User: The target is a plant small ubiquitin-related modifier (SUMO): MSATGNVGGGGPEEDKKPADQANHINLKVKGQDGNEVFFRIKRSTQMRKLMNAYCDRQSVDLNSIAFLFDGRRLRGEQTPDELEMEDGDEIDAMLHQTGGAE

The starting nanobody is: DVQLVESGGGLVQPGGSLRLSCAASGFSISYFIMGWFRQAPGKEREFIGGIDQDGDVTYYAVSVKGRFTISRDNSKNTLYLQMNSLRPEDTAVYYCAAWKSDGDTGRIIISYWGQGTLVTVSS

The two are predicted to dock like this:
Amino acid sequence: MSATGNVGGGGPEEDKKPADQANHINLKVKGQDGNEVFFRIKRSTQMRKLMNAYCDRQSVDLNSIAFLFDGRRLRGEQTPDELEMEDGDEIDAMLHQTGGAE
Amino acid sequence: DVQLVESGGGLVQPGGSLRLSCAASGFSISYFIMGWFRQAPGKEREFIGGIDQDGDVTYYAVSVKGRFTISRDNSKNTLYLQMNSLRPEDTAVYYCAAWKSDGDTGRIIISYWGQGTLVTVSS
């Protein structure tokens, strides 16, 4: 079993990058405090995965955050394709009022 | 026993590229969110990016956006970090980490840490 060398070879793998870029988009999530997290996500992936990753990084409960795109509240089951998102689009993450303004 | 072992660190010139690997043993990374942290001399440990269990979502801190790419190969039980356009300020010990998401509280509790691999960017 050869475990050496193949990962650094280059070659045909680079020809797949344009297709991978077409299947992925870059999104920015901006919090109310100005904090930004940069995501790369498949166009077919449910937004719940992005939401979960954001909340983990910010150490906040998923239920405490509303995610807005183009002024509309996102739902976890939606995908970038269904939302017609484009590369570089911005999502606002806003503290959802659950038990007061804390 | 459970281990995360980083490799691929070394000395590289500014503007250069380097690829780090993180091989896991004793557990399957397929159940974990994986990520990379770094600690420069005299600085606090910095989160630089993560990748979900399936590789569908990657995310990055602003300091490495557009230059670093995280990937995983669950069949090889290995996490990767491709670093391009390296700068002297990227000099640090790089650590891989594995954790599970706690969606209820949002806290990250690292399940496993690697021992680190040194990357030095210098002419």
């Amino acid at each position: 079993m050869s475990a050496t060398g193949n990962v650094g070879g280059g070659g045909p793998e680079e020809d797949k990058k344009p297709a991978d870029q077409a299947n992925h988009i870059n999104l920015k999530v901006k919090g109310q405090d100005g904090n930004e997290v940069f995501f790369r996500i498949k166009r077919s992936t449910q937004m719940r995965k992005l939401m979960n990753a954001y909340c983990d990084r910010q150490s906040v409960d998923l239920n405490s955050i509303a995610f807005l795109f183009d002024g509309r509240r996102l739902r976890g089951e939606q995908t970038p394709d269904e939302l017609e998102m484009e590369d570089g689009d911005e999502i606002d993450a806003m503290l959802h009022q659950t038990g007061g303004a804390e | 026993d459970v281990q995360l072992v980083e490799s691929g660190g070394g000395l590289v010139q500014p503007g250069g590229s380097l690829r780090l690997s993180c091989a896991a043993s004793g557990f399957s990374i397929s159940y974990f969110i994986m990520g990379w942290f770094r600690q420069a001399p005299g600085k606090e440990r910095e989160f630089i990016g993560g990748i979900d269990q399936d590789g569908d979502v990657t995310y990055y801190a602003v300091s490495v956006k557009g230059r670093f790419t995280i990937s995983r190969d669950n069949s090889k039980n290995t996490l990767y970090l491709q670093m391009n356009s390296l700068r002297p300020e990227d000099t640090a010990v790089y650590y891989c980490a594995a954790w599970k998401s706690d969606g209820d509280t949002g806290r990250i509790i690292i399940s496993y840490w690697g021992q680190g691999t040194l990357v030095t960017v210098s002419s």

Where do they meet?

Expert: The binder's T58 and Y60 form backbone hydrogen bonds with a target strand at R40 and F38. Binder V57 and Y59 cover a hydrophobic patch around target F39, while CDR2's D52, D54 and D56 form salt bridges with target K49. CDR3 reaches the target's own D56, on a helix. Numbering is sequential along each chain. All structures and binding changes here are computed, not measured.

User: How does D54→S + Y59→T alter target recognition?

Expert: Predicted recognition worsens greatly, and no reliable pose emerges. Serine removes a charge facing target K49, and threonine probably cannot replace the ring covering target V37, F39 and A53.

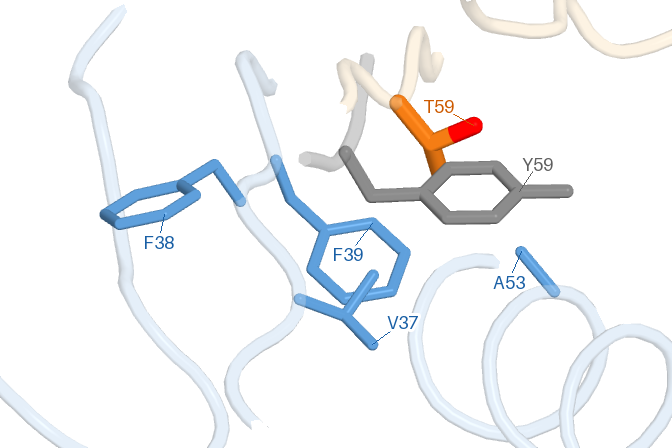
Y59→T near target V37, F38, F39 and A53, with the old side chain gray, the new orange and the target blue. Here and below, any dashes link polar atoms that lie close in one sampled model; only those that persist from model to model count as bonds in the text.

User: Does I33→L + D54→N + T58→N + G106→F improve recognition?

Expert: No, predicted recognition is far worse, with no dependable pose. N54 lacks the charge that paired with target K49, and F106 may crowd a surface glycine only grazed.

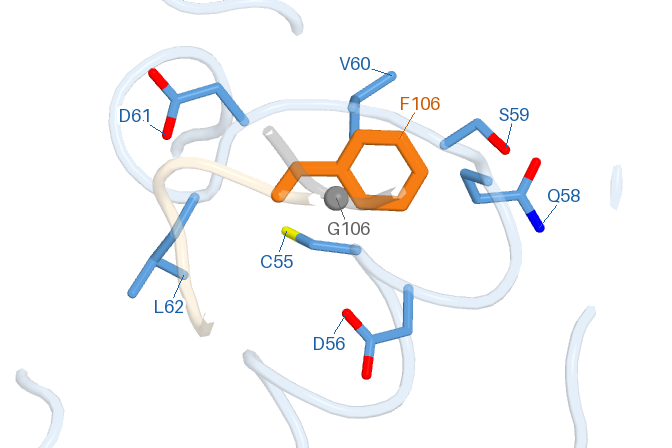
G106→F overlaid on the parent pose, near target C55, D56, S59 and V60.

User: Will D56→E + V57→I + Y59→F + T105→S let the binder engage more strongly?

Expert: No, less strongly in the model. Binder E56 keeps the salt bridge to target K49 but loses both the bridge and backbone bond to K42. I57 adds target L50, while F59 loses target V37.

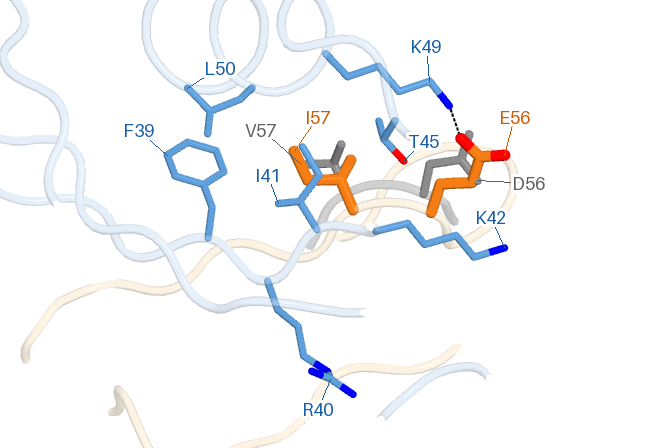
V57→I + D56→E near target F39, K42, K49 and L50.

User: How does D56→M + G103→K alter recognition?

Expert: Predicted recognition worsens. Methionine gives up the bonds to target K42 and K49, plausibly because these lysines favor an acidic partner. Binder K103 finds no lasting contact.

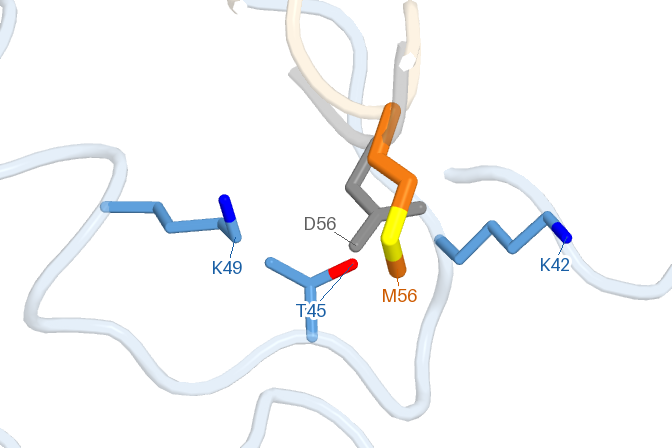
D56→M near target K42, T45 and K49.

User: Does D54→K + Y59→F + I108→V improve recognition?

Expert: No, predicted recognition falls sharply, leaving the pose uncertain. Lysine replaces an acid paired with target K49, so repulsion is a likely contributor.

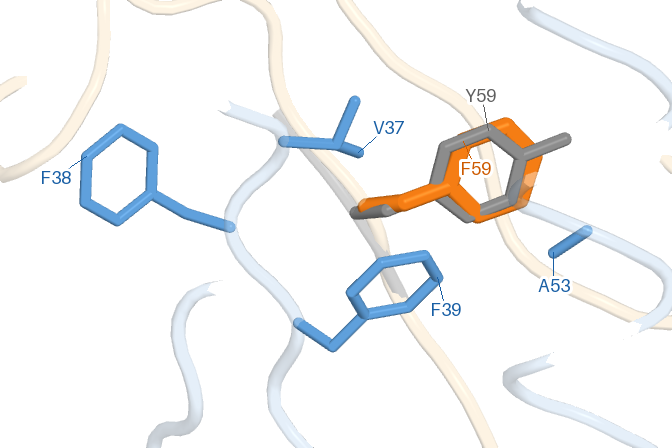
Y59→F near target V37, F39 and A53.

User: Will D56→L + V57→A + D104→R strengthen engagement?

Expert: No, expected binding is far weaker, without a convincing pose. Leucine cannot form salt bridges with target K42 and K49, and alanine probably underfills the space beside target F39 and I41.

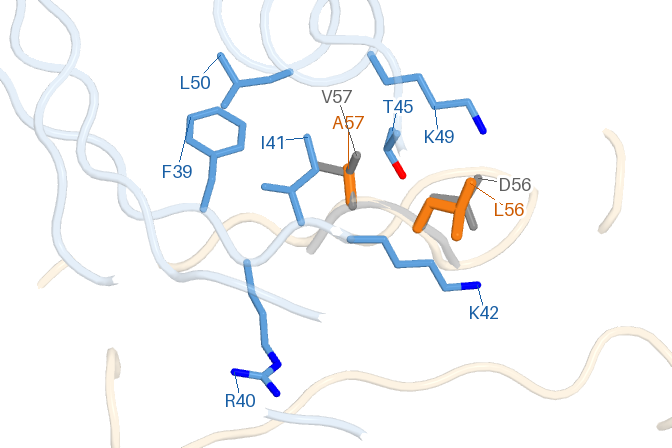
V57→A + D56→L overlaid on the parent pose, near target F39, I41, K42 and K49.

User: How does I33→H + V57→W + Y59→I + G106→K affect recognition?

Expert: Predicted recognition is much worse. Binder W57 loses target F39, and I59 trades target A53 for R57, suggesting a poorer hydrophobic fit. A new backbone bond from K106 to target V60 does not compensate.

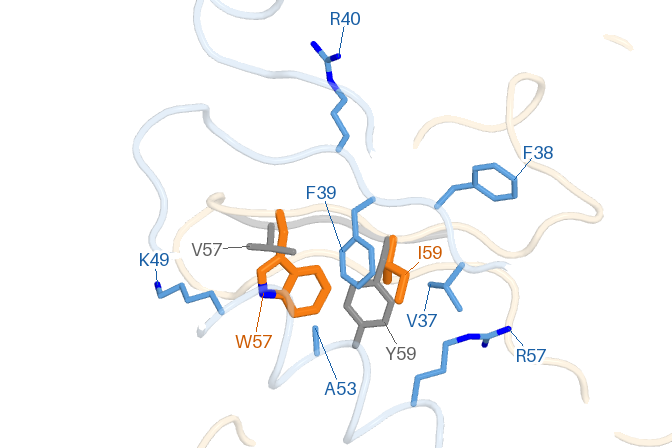
V57→W + Y59→I near target V37, F39, A53 and R57.

User: Does D52→Y + T58→V + S101→K + I108→R confer better recognition?

Expert: No, modelled recognition worsens. Y52 still touches target K49 but cannot pair with its charge, and binder D56 loses its salt bridge to target K42. These losses may outweigh R108's new bridge to target D56.

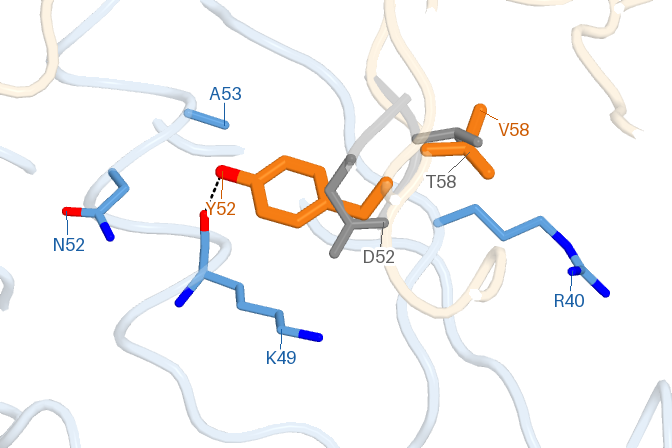
D52→Y + T58→V near target R40, K49 and A53.

User: Will T58→L + I108→K make the binder engage more strongly?

Expert: No, about as strongly in the prediction, so the start remains the parent sequence. L58 keeps the backbone bond to target R40, while K108 loses touch with target D56. The pose shifts, and binder W99 replaces S101 in hydrogen bonding to that aspartate.

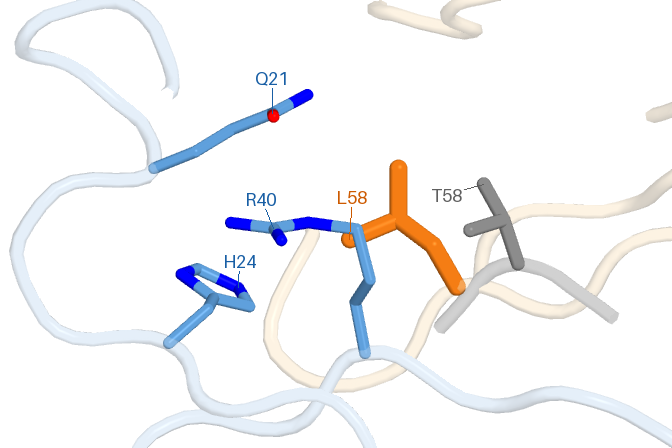
T58→L near target Q21, H24 and R40.

User: How does T58→S + W99→D + S101→I + I108→R alter recognition?

Expert: Predicted recognition improves, making this the parent sequence. R108 replaces simple packing with a salt bridge to target D56, though I101 loses serine's hydrogen bond there. S58 retains the backbone bond to target R40, and D99 has no stable partner. No single mutation can be credited.

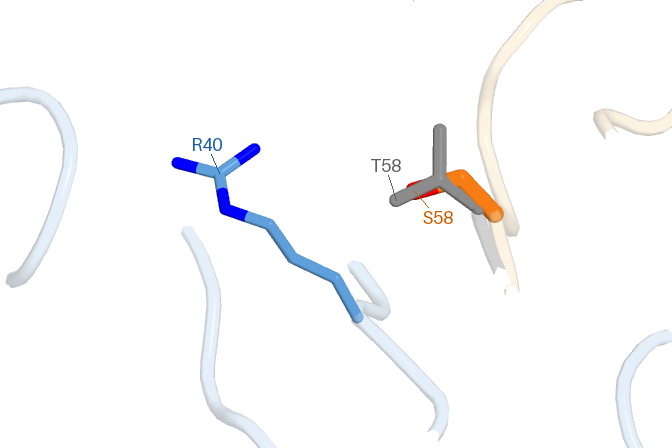
T58→S beside target R40.

User: Does S58→T + I101→L + R108→I improve recognition?

Expert: Yes, predicted recognition improves, and all three mutations carry forward. L101 rests against target N52 and D56, suggesting leucine fits the helix better than isoleucine. Position 108 gives up its salt bridge, but binder R107 gains one with target D61.

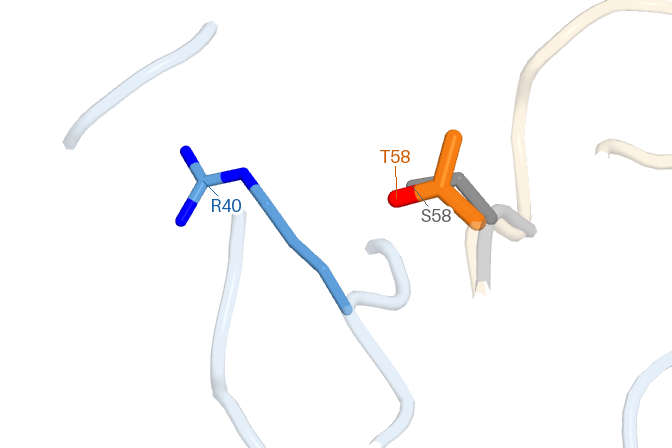
S58→T beside target R40.

User: Will S28→T + D99→W + D102→T + I108→P strengthen engagement?

Expert: No, expected strength is about the same. W99 swaps a like-charge encounter with target D56 for a hydrogen bond, and P108 touches target D56 and S59. Losing salt bridges to target R57 and D61 may offset this.

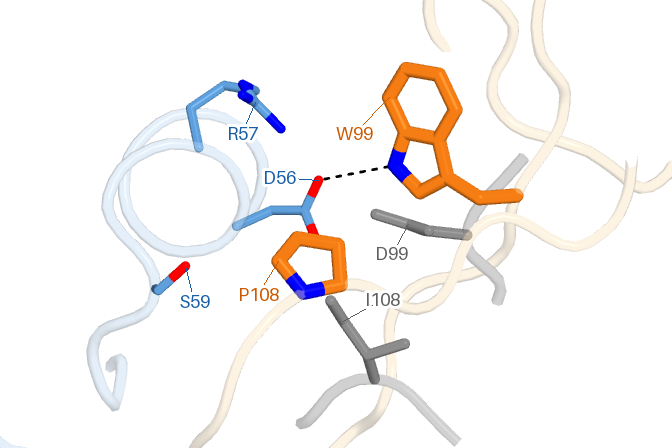
D99→W + I108→P near target D56, R57 and S59.

User: How does T58→Y + Y59→D + D99→T + L101→I change recognition?

Expert: Predicted recognition drops steeply, with no trustworthy pose. D59 would put a charge against hydrophobic target V37 and F39, which is probably costly.

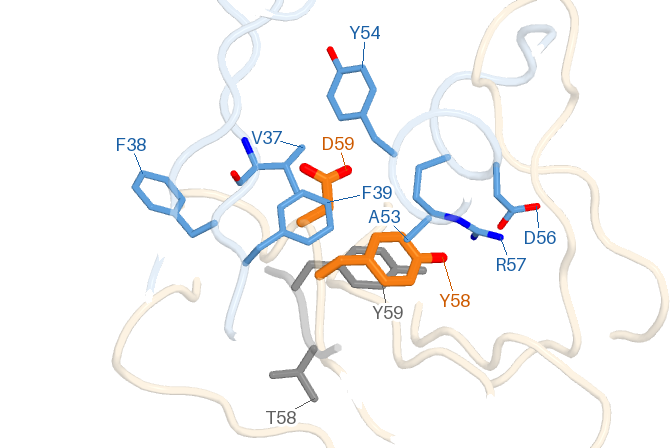
Y59→D + T58→Y overlaid on the parent pose, near target V37, F39 and A53.

User: Does D54→E + Y59→K improve recognition?

Expert: No, modelled recognition is far worse, and the pose is unresolved. Glutamate preserves the charge facing target K49 but changes its reach, while lysine probably suits the hydrophobic patch poorly.

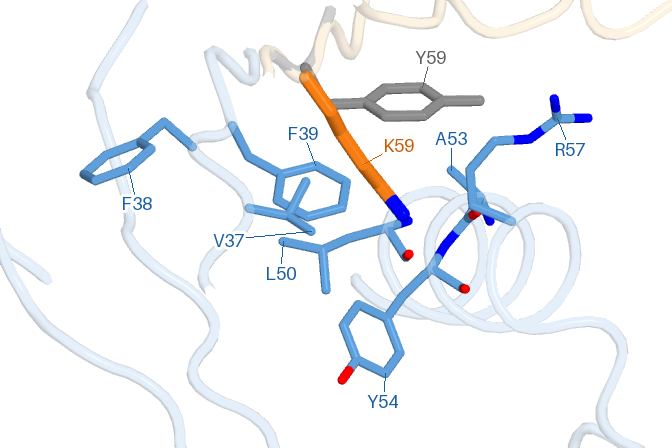
Y59→K overlaid on the parent pose, near target V37, F39 and A53.

User: Will T105→N + I108→R let the binder engage more strongly?

Expert: Yes, more strongly in the model, and this becomes the parent sequence. N105 makes a backbone bond with target L62, which threonine only brushed. R108 replaces nonpolar contact with a salt bridge to target D56 and hydrogen bonds to that residue's backbone and target S59. Arginine's long, charged side chain appears well suited here.

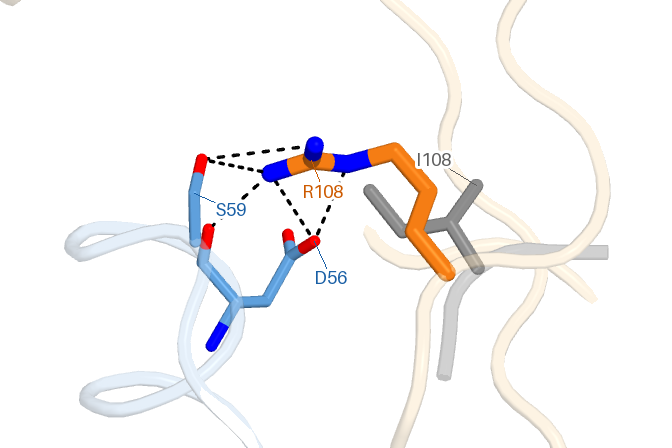
I108→R near target D56 and S59.

User: How does I33→W + D52→Y + T58→D + R107→N alter recognition?

Expert: Predicted recognition worsens greatly, and the binder cannot be placed reliably. Charged partners for target K49 and D61 disappear together, and bulky W33 may add crowding.

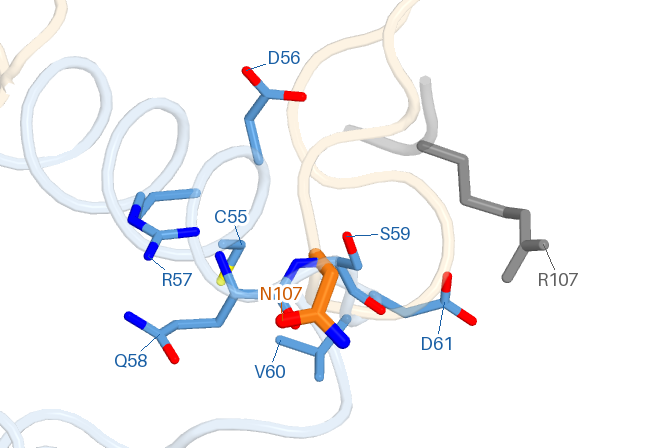
R107→N overlaid on the parent pose, near target S59, V60 and D61.

User: Does D52→Q + L101→N confer better recognition?

Expert: No, predicted recognition is far worse. Q52 trades the salt bridge with target K49 for a bond to its backbone. N101 hydrogen bonds to target D56, but binder R108 loses its bridge there. Neutral bonds seem poor substitutes for these charge pairs.

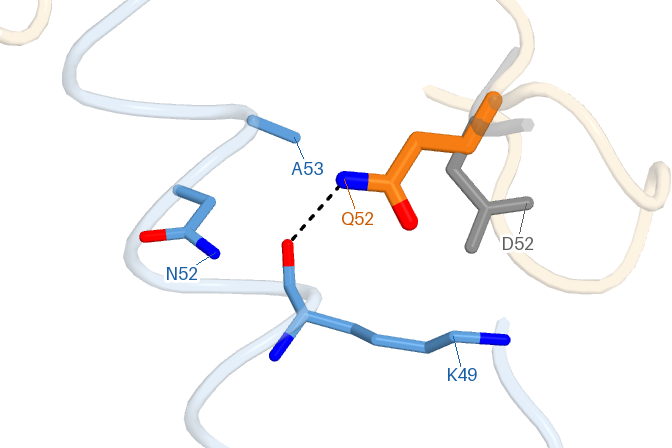
D52→Q near target K49, N52 and A53.

User: Will Y59→F + N105→D + R107→N strengthen engagement?

Expert: No, predicted binding is about as strong, and the parent sequence stays. F59 covers target V37, F39 and A53 as tyrosine does, suggesting the ring matters more than its hydroxyl. Bonds to target L62 and D61 vanish while binder I33 gains target A53; the contacts don't fully explain the tie.

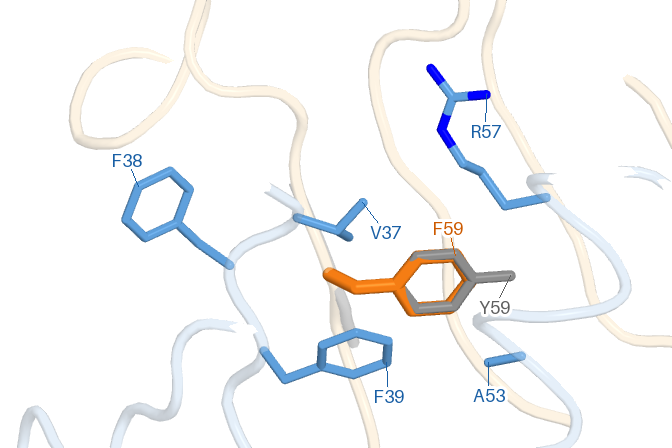
Y59→F near target V37, F39, A53 and R57.

User: How does T58→S + D99→W + L101→S alter recognition?

Expert: Predicted recognition worsens. Small S101 loses leucine's fit against target N52 and D56, binder R107 loses its bridge to target D61, and R108 sheds hydrogen bonds. W99's new bond to target D56 apparently cannot compensate.

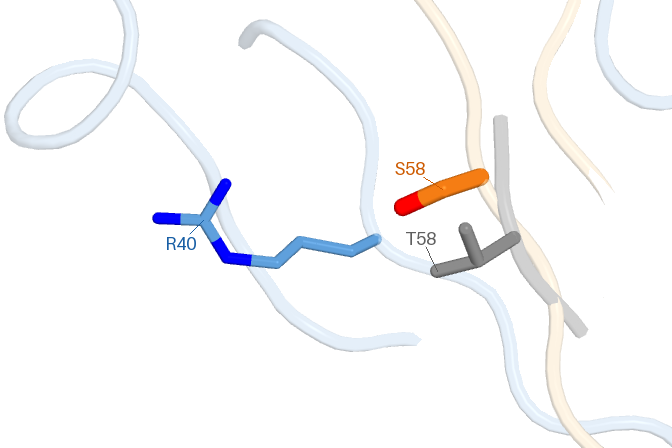
T58→S beside target R40.

User: Which design is best overall?

Expert: The one from round 15, which differs from the start by W99→D + S101→L + T105→N + I108→R and is predicted to bind far better: DVQLVESGGGLVQPGGSLRLSCAASGFSISYFIMGWFRQAPGKEREFIGGIDQDGDVTYYAVSVKGRFTISRDNSKNTLYLQMNSLRPEDTAVYYCAADKLDGDNGRRIISYWGQGTLVTVSS

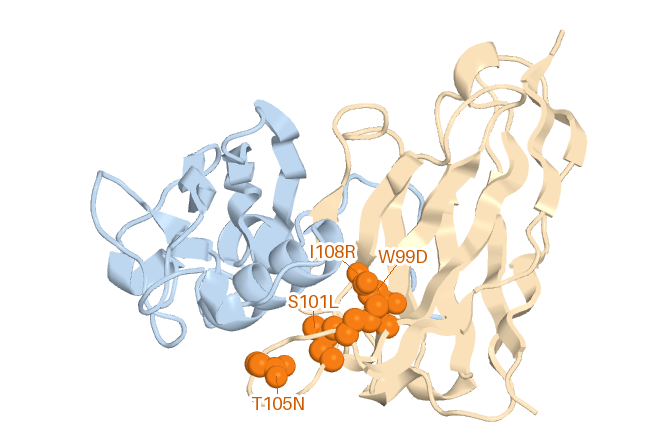
The final complex, with the target pale blue, the binder pale orange and side chains differing from the start as orange spheres.

User: What does this target want from a binder?

Expert: The predictions favor aspartates at binder positions 52, 54 and 56 around target K49, a compact hydrophobic valine at 57 and an aromatic ring at 59. Binder positions 58 and 60 hold the target strand through their backbones, which may explain why 58 accepts several side chains.

In CDR3, they favor L101 against the target helix, with N105 by target L62 and R108 by target D56, although isoleucine also serves at 108.

Because every round combines mutations, these preferences are inferences. They argue against neutralising or reversing CDR2's acids, making position 57 tiny or bulky, putting a charge at 59, or replacing L101 with a small polar residue.